# A helical minibinder on a Bacteroidales sigma-70

The binder covers a largely helical face of RNA polymerase subunit sigma-70 from Bacteroidales, where leucines, isoleucines and phenylalanines lie among charged side chains and short loops.

Target sequence: MKRIIQYDNEFELIVALKKGEHDAYSYLFSKYYNDLVLYGGTIIQNQEVCEDIVQNIFLYIWDNRESIQIKSLKSYLLRAVRNSCFDEIKHYKIVNEHTDFVTRQNTLEINDTEEYILFSELNAKLQEAIEMLPEEEKTTFKMSRIHEMKYQQIAEELQVSVRTVEVRIAKSIKHLKVLLNDFFPFLLFILI

Starting binder, 63 residues: MSVVDEVKLVIIAIRNGVSTSEAIKGLFEYLLRPERAEEGEDLTFKEVIEKMIEEERKKRKKQ

Predicted complex (target, then binder):
Amino acid sequence: MKRIIQYDNEFELIVALKKGEHDAYSYLFSKYYNDLVLYGGTIIQNQEVCEDIVQNIFLYIWDNRESIQIKSLKSYLLRAVRNSCFDEIKHYKIVNEHTDFVTRQNTLEINDTEEYILFSELNAKLQEAIEMLPEEEKTTFKMSRIHEMKYQQIAEELQVSVRTVEVRIAKSIKHLKVLLNDFFPFLLFILI
Amino acid sequence: MSVVDEVKLVIIAIRNGVSTSEAIKGLFEYLLRPERAEEGEDLTFKEVIEKMIEEERKKRKKQ
Repeated sequence: MKRIIQYDNEFELIVALKKGEHDAYSYLFSKYYNDLVLYGGTIIQNQEVCEDIVQNIFLYIWDNRESIQIKSLKSYLLRAVRNSCFDEIKHYKIVNEHTDFVTRQNTLEINDTEEYILFSELNAKLQEAIEMLPEEEKTTFKMSRIHEMKYQQIAEELQVSVRTVEVRIAKSIKHLKVLLNDFFPFLLFILI
Repeated sequence: MSVVDEVKLVIIAIRNGVSTSEAIKGLFEYLLRPERAEEGEDLTFKEVIEKMIEEERKKRKKQ
């Protein structure tokens, strides 16, 4: 069993990264990759492009690790993703004018670092809790709460009674309250 | 299938002066609302957020 290397604070991680430690780079990648792709997705509505942007940022960090001045690692990464996303949009405007129209239609932009930290934490925790639900509960909950379907529509789609839909939603709510309680201690602090 | 749009709406509420705690509370009240929902009483989450923003504006007008 391979041990996953942990870093207790950003200073320790940055120092290890500057020394060329591959474990530091791997930790950085696994810690931030998905969140950065999600953040880029709020600016560019194209996951594949966002994945490319984030991968290139990590390559840049590795290649230039000795010379980069980083005070706050998370803030640095978010700014880098934002700047690269804007450069990508600017590139499309120069080459293809209708790209600008598509970007405007899909933009719900989150450009502030503090806003993105909140967005990232809420999104990750909610997704984790929902994915831990038993499959029938997960499907029914998503149809109701995410896709905003009425129970009659869900019942028809799933070929079950409306009562079965109600039971599945009730079970999902009970499970999510427990799961979210375990994942959001700060939420308990806020919501009391 | 993800809650990305709902979380973005929370950020929008905060940008419009709703406190962080109220916006997060609104999200969880929406997601975890009781299984019994009467037709016509169910607001979309966008409508919930719009209502929270309007209530905040009314509070600021009274001051």

The structures are models, and each verdict on whether binding improves, declines or holds comes from computation rather than measurement. Every variant is compared with the parent sequence, the best design up to that point, and substitutions are always in the binder.

## The second helix, its adjoining loop and the first helix

We begin with Leu31→Met. This leucine, in the binder's second helix, rests on target Leu126 and makes a backbone hydrogen bond to target Arg145. The variant is predicted to bind more weakly, and its position on the target becomes uncertain. Methionine is also hydrophobic, so the loss may reflect its longer, more flexible shape.

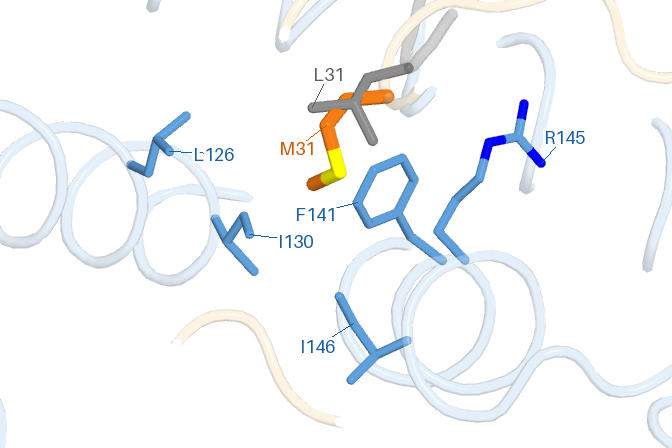
Leu31→Met near target Leu126, Phe141 and Arg145, with the old side chain in gray, the new one in orange and target residues in blue. Throughout, dashed lines are the polar contacts of just the one model drawn; the text follows the consensus of the predictions, so the two can differ.

The next variant combines Arg15→Leu, Phe28→Leu and Arg33→Lys. Arg15, in the first helix, forms a salt bridge with target Glu115 and a hydrogen bond to the backbone of Glu109. Phe28 lies among target Leu122, Leu126, Leu180, Phe184 and Leu187, while Arg33, in the loop, leans on target Arg145. Together they are predicted to weaken binding greatly, with no reliable placement. Losing a salt bridge or shrinking a central hydrophobic residue could each contribute.

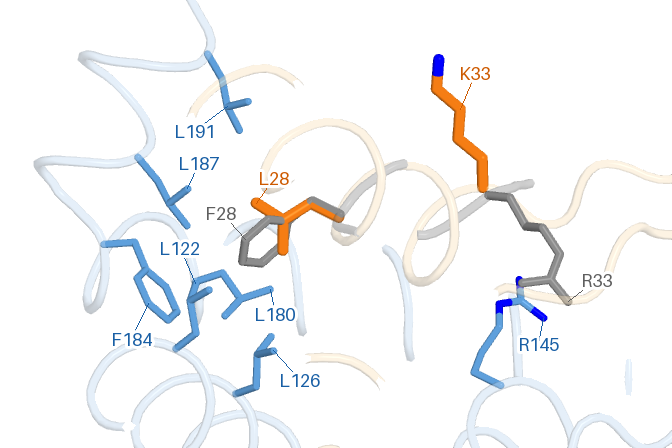
Phe28→Leu and Arg33→Lys, overlaid on the parent's pose, with target Leu122, Leu126, Arg145 and Phe184.

Val3→Leu, Lys8→Arg and Phe28→Gln also come together. Val3 touches target Leu126 and Ile146, Lys8 touches target Leu108 and Phe119, and Phe28 occupies its hydrophobic patch. The set is predicted to be severely damaging, and the complex is again poorly defined. A polar amide among leucines is the natural suspect, though Phe28 is never changed alone.

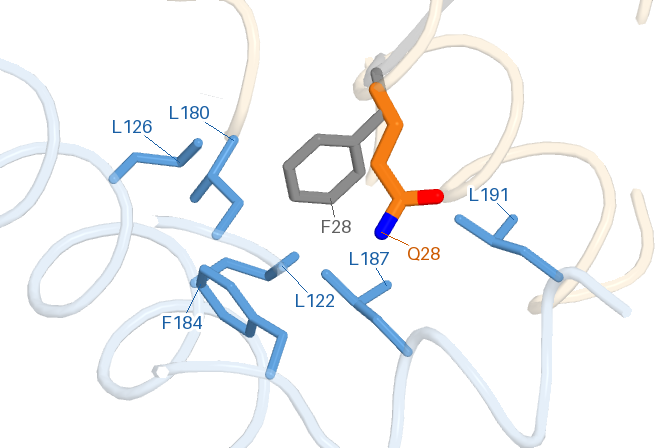
Phe28→Gln, overlaid on the parent's pose, among target Leu122, Leu126, Leu180, Phe184 and Leu187.

Arg33→Ile replaces a loop residue that lies against target Arg145, despite their shared charge, and hydrogen-bonds to it through the backbone. This is predicted to weaken binding, and no dependable pose emerges. Removing the repulsion is evidently not enough; perhaps a β-branched residue suits the loop's conformation poorly.

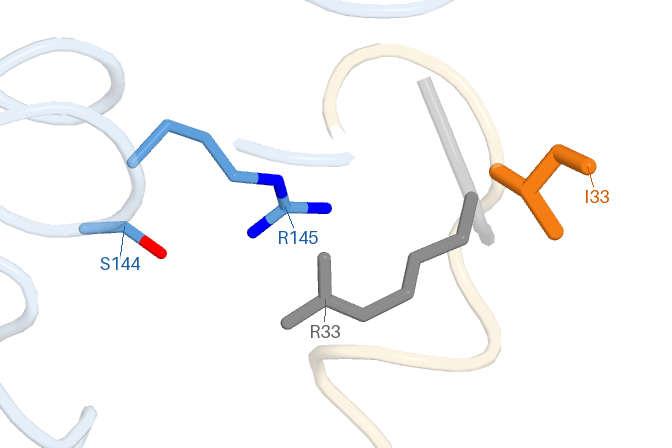
Arg33→Ile beside target Ser144 and Arg145.

Further along the loop, Glu35→Phe alters a residue that contacts target Ile169 and Ala170 and makes a backbone hydrogen bond to target Tyr151. It is predicted to be tolerated, without any gain. The ring settles against Tyr151, possibly making up for the contacts lost. The starting design remains the parent sequence.

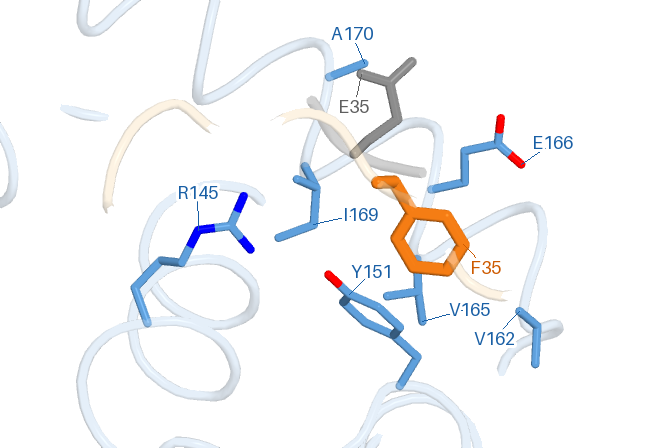
Glu35→Phe near target Tyr151, Ile169 and Ala170.

## The amino-terminal ends of the first two helices

Thr20→Lys lengthens a second-helix residue that only grazes target Leu118. The variant is predicted to bind more tightly and becomes the parent sequence. Lysine lies along Leu118, forms a salt bridge with target Glu114 and hydrogen-bonds to target Gln47. Its reach probably matters, since the hydrocarbon stem can cover a leucine while the amine meets polar partners beyond.

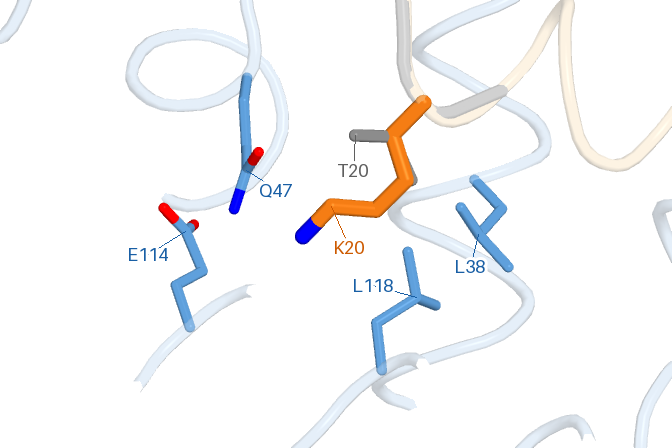
Thr20→Lys, with the old binder overlaid on the new pose, near target Gln47, Glu114 and Leu118.

In the first helix, Val4→Thr changes a residue now in only faint contact with target Phe119 and Asn123. The substitution is predicted to strengthen binding and is carried forward. Threonine packs against Phe119 and hydrogen-bonds to target Asn123 and Gln127. It keeps valine's shape while adding a hydroxyl, which seems to suit this boundary between an aromatic ring and two amides.

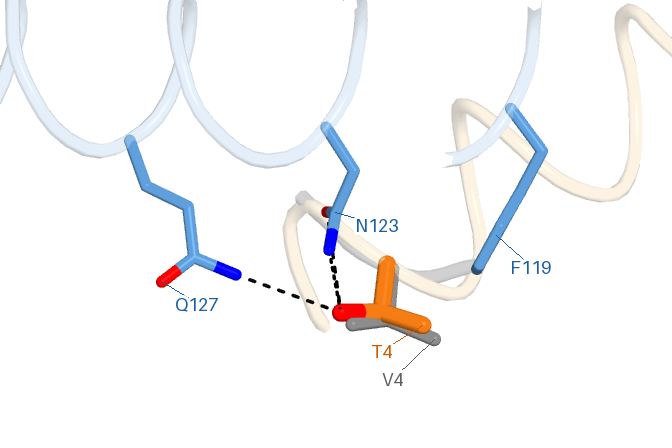
Val4→Thr beside target Phe119, Asn123 and Gln127.

Ser2→Gly, Val3→Glu and Ile24→Val are tested together. Ser2 brushes target Ile146, Val3 sits against target Leu126, Gln127 and Ile146, and Ile24 meets target Leu187. This variant is predicted to bind far more weakly, and the model cannot place it with confidence. A carboxylate at the mostly hydrophobic Val3 site is a plausible cause, but the three effects cannot be separated.

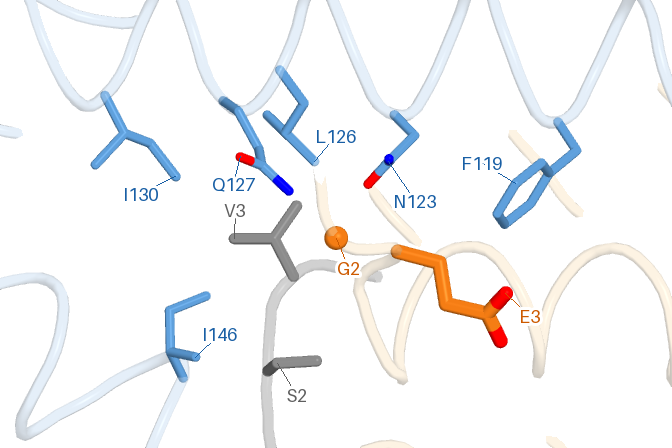
Val3→Glu and Ser2→Gly, overlaid on the parent's pose, near target Leu126, Gln127 and Ile146.

## The surface around target Phe141 and Arg145

Leu31→Lys acts on a leucine that now touches both Leu126 and Phe141 of the target and retains its backbone bond to Arg145. It is predicted to be highly damaging, leaving no well-defined complex. The likely cost is a positive charge placed among hydrophobic residues and close to an arginine.

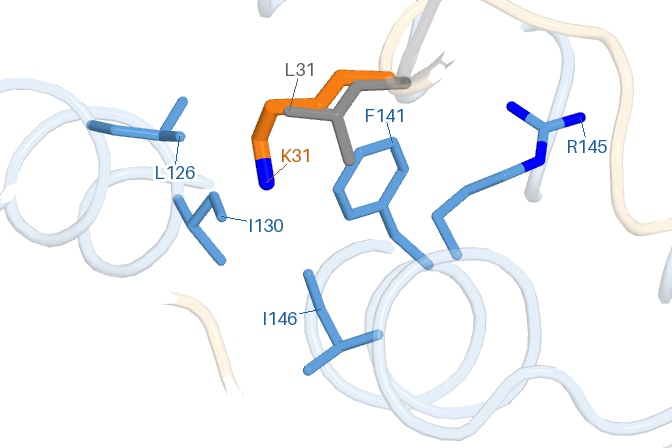
Leu31→Lys, overlaid on the parent's pose, near target Leu126, Phe141 and Arg145.

Leu31→Phe puts an aromatic ring in the same site between target Leu126 and Phe141. The substitution is predicted to weaken binding sharply. The ring does reach target Leu126, Ile130, Phe141 and Arg145, but the backbone hydrogen bond disappears, binder Leu32 leaves target Ile173, and binder Glu35 leaves target Glu166 and Ile169. Extra bulk may displace the neighboring loop. Taken with methionine and lysine, this suggests that the site selects for leucine's shape as well as its hydrophobicity, and Leu31 stays.

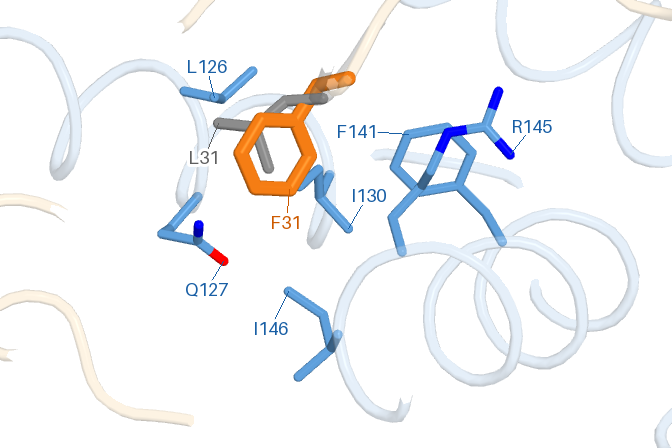
Leu31→Phe, with the old binder overlaid on the new pose, among target Leu126, Ile130, Phe141 and Arg145.

Glu6→Leu concerns a first-helix carboxylate that sits near target Glu148. The change is predicted to be advantageous and joins the parent sequence. Leucine makes only glancing contact with target Arg145 and Ile146, so relief of charge repulsion is a likelier explanation than new packing.

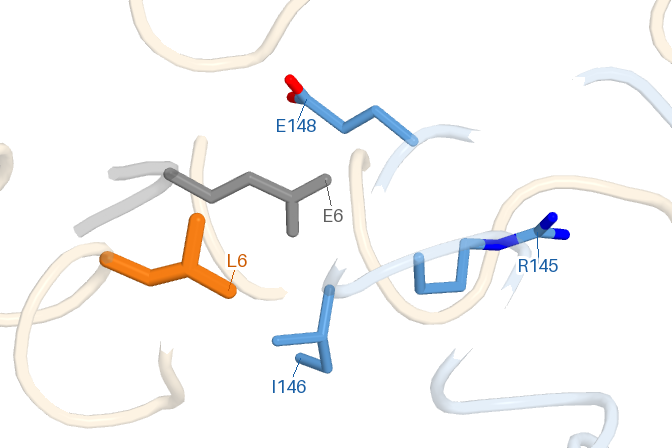
Glu6→Leu near target Arg145, Ile146 and Glu148.

## The target's carboxy-terminal helices

Ile24→Val, Leu32→Phe and Glu35→Ala form the next variant. In the parent sequence, Ile24 contacts target Leu118 and Ile190, and Leu32 contacts target Ile173 and Leu176. Glu35 lies on target Glu166, Ile169 and Ala170, with its backbone bonded to Tyr151. The combination is predicted to bind more tightly, and all three are kept.

Val24 now meets target Leu187 and Leu191, Phe32 adds target Lys177 and Phe184 to the leucine's partners, and Ala35 keeps the packing but not the hydrogen bond. Broader hydrophobic coverage and one less acid beside Glu166 may both help, though no single substitution can be credited. Ile24→Val also appeared in a set predicted to be damaging, which shows how little a combination says about one member.

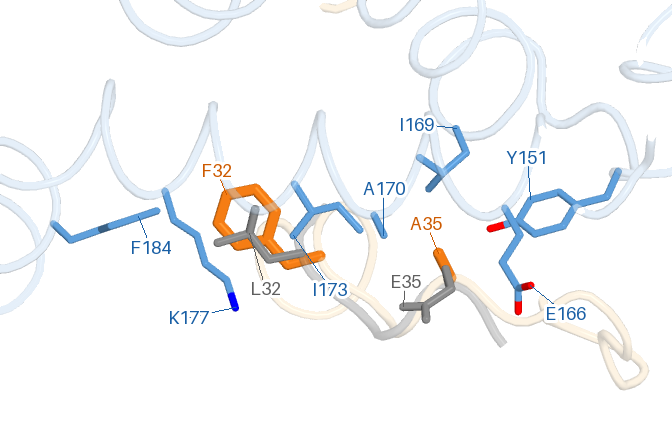
Glu35→Ala and Leu32→Phe along target Glu166, Ile169, Ile173, Lys177 and Phe184.

Ser21→Asp modifies a second-helix residue at the very edge of target Leu191. Predicted binding is essentially unchanged, and serine stays. Aspartate only skims target Leu188 and Ile192, so its charge probably remains in solvent.

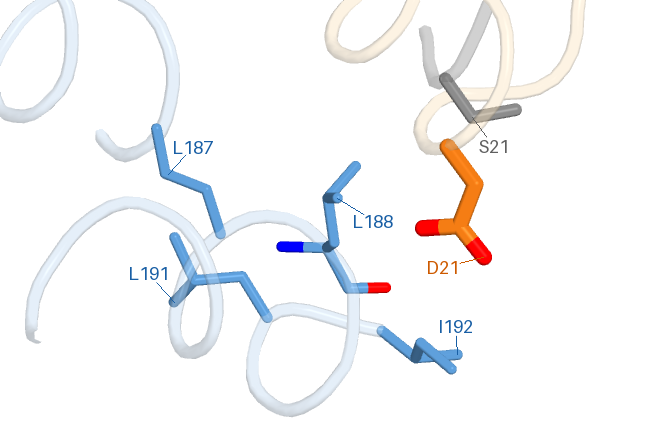
Ser21→Asp near target Leu187, Leu188, Leu191 and Ile192.

## Along the binder's first two helices

Ile12→His exchanges a first-helix residue that scarcely reaches target Gln45. It is predicted to be neutral and is not retained. Histidine finds no lasting partner, consistent with a position outside the interface.

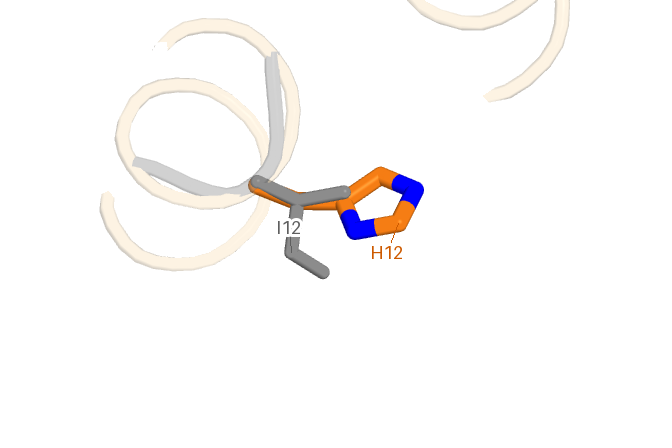
Ile12→His, with the old binder overlaid on the new pose and no target residue near enough to draw.

One turn earlier, Lys8→Gln replaces a side chain that by now has no stable contact with the target. The variant is predicted to bind about as well as the parent sequence, which stands. Glutamine just brushes target Thr42, suggesting that the charge here contributes little.

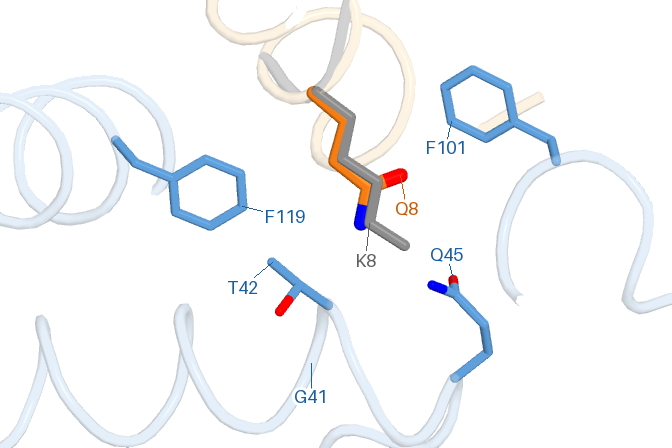
Lys8→Gln, with the old binder overlaid on the new pose, near target Thr42, Gln45 and Phe119.

Leu27→Phe enlarges a second-helix residue resting on target Leu122. It is predicted to be tolerated, with no advantage, so leucine remains. The new ring contacts target Leu126 while binder Phe28 loses that same partner, which looks like a trade between neighbors.

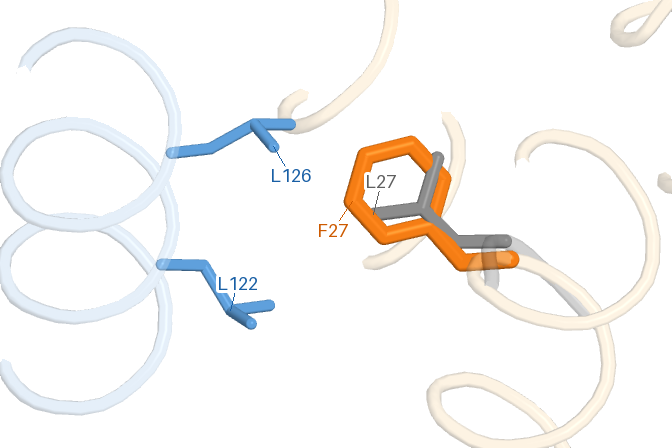
Leu27→Phe beside target Leu122 and Leu126.

Phe32→Met removes the ring that spans target Ile173, Leu176, Lys177 and Phe184. Binding is predicted to hold steady, and the parent sequence keeps phenylalanine. Methionine preserves these contacts except the one with Phe184, so a long hydrophobic side chain appears sufficient.

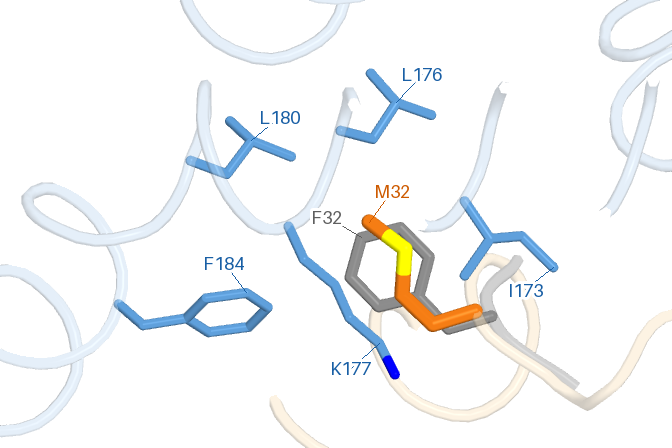
Phe32→Met among target Ile173, Leu176, Lys177 and Phe184.

Val7→Glu changes a first-helix residue lying against target Asn123. The variant is predicted to bind more weakly and is set aside. Glutamate hydrogen-bonds to Asn123 and touches target Phe119, but the binder shifts: its Thr4 loses a hydrogen bond to Asn123, and its Val3 leaves target Leu126 and Gln127. The new bond seems to come at the expense of an established arrangement.

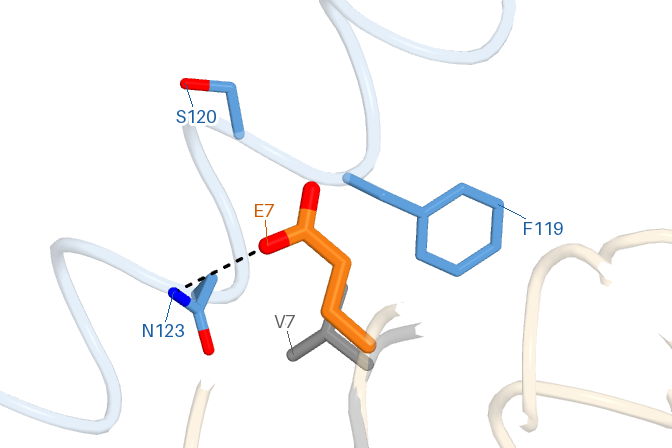
Val7→Glu, with the old binder overlaid on the new pose, near target Phe119, Ser120 and Asn123.

## What the target asks of a binder

The best design carries Val4→Thr, Glu6→Leu, Thr20→Lys, Ile24→Val, Leu32→Phe and Glu35→Ala. It is predicted to bind far more tightly than the starting design, through a confidently modelled interface.

Final binder: MSVTDLVKLVIIAIRNGVSKSEAVKGLFEYLFRPARAEEGEDLTFKEVIEKMIEEERKKRKKQ

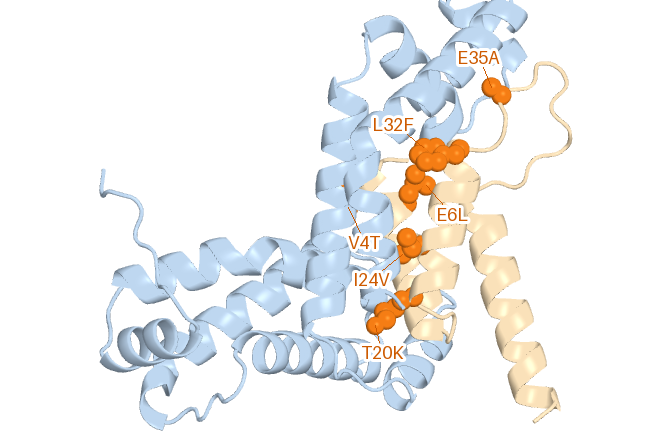
The final complex, with the target in pale blue, the binder in pale orange and the side chains that differ from the start as orange spheres.

The predictions favor a hydrophobic second helix laid across target Leu122, Leu126, Phe141 and Phe184. Binder position 31 is particular, preferring leucine to methionine, lysine or phenylalanine. Positions 27 and 32 are more accommodating, accepting leucine or phenylalanine at the former and phenylalanine or methionine at the latter. Phe28 and Val3 are best kept, although the evidence comes only from combined substitutions. In the loop, arginine is favored over isoleucine at 33, against target Arg145, and alanine fits at 35.

At the margins, the predictions favor a small hydroxyl-bearing residue at binder position 4, facing target Asn123, and an uncharged one at 6, near target Glu148. Lysine is favored at 20, though its salt bridge is not among the final model's firm contacts. Positions 8, 12 and 21 seem to offer latitude. The things to avoid are charge in the hydrophobic center, an acid at 6 or 7, and side chains that gain contacts of their own by displacing their neighbors.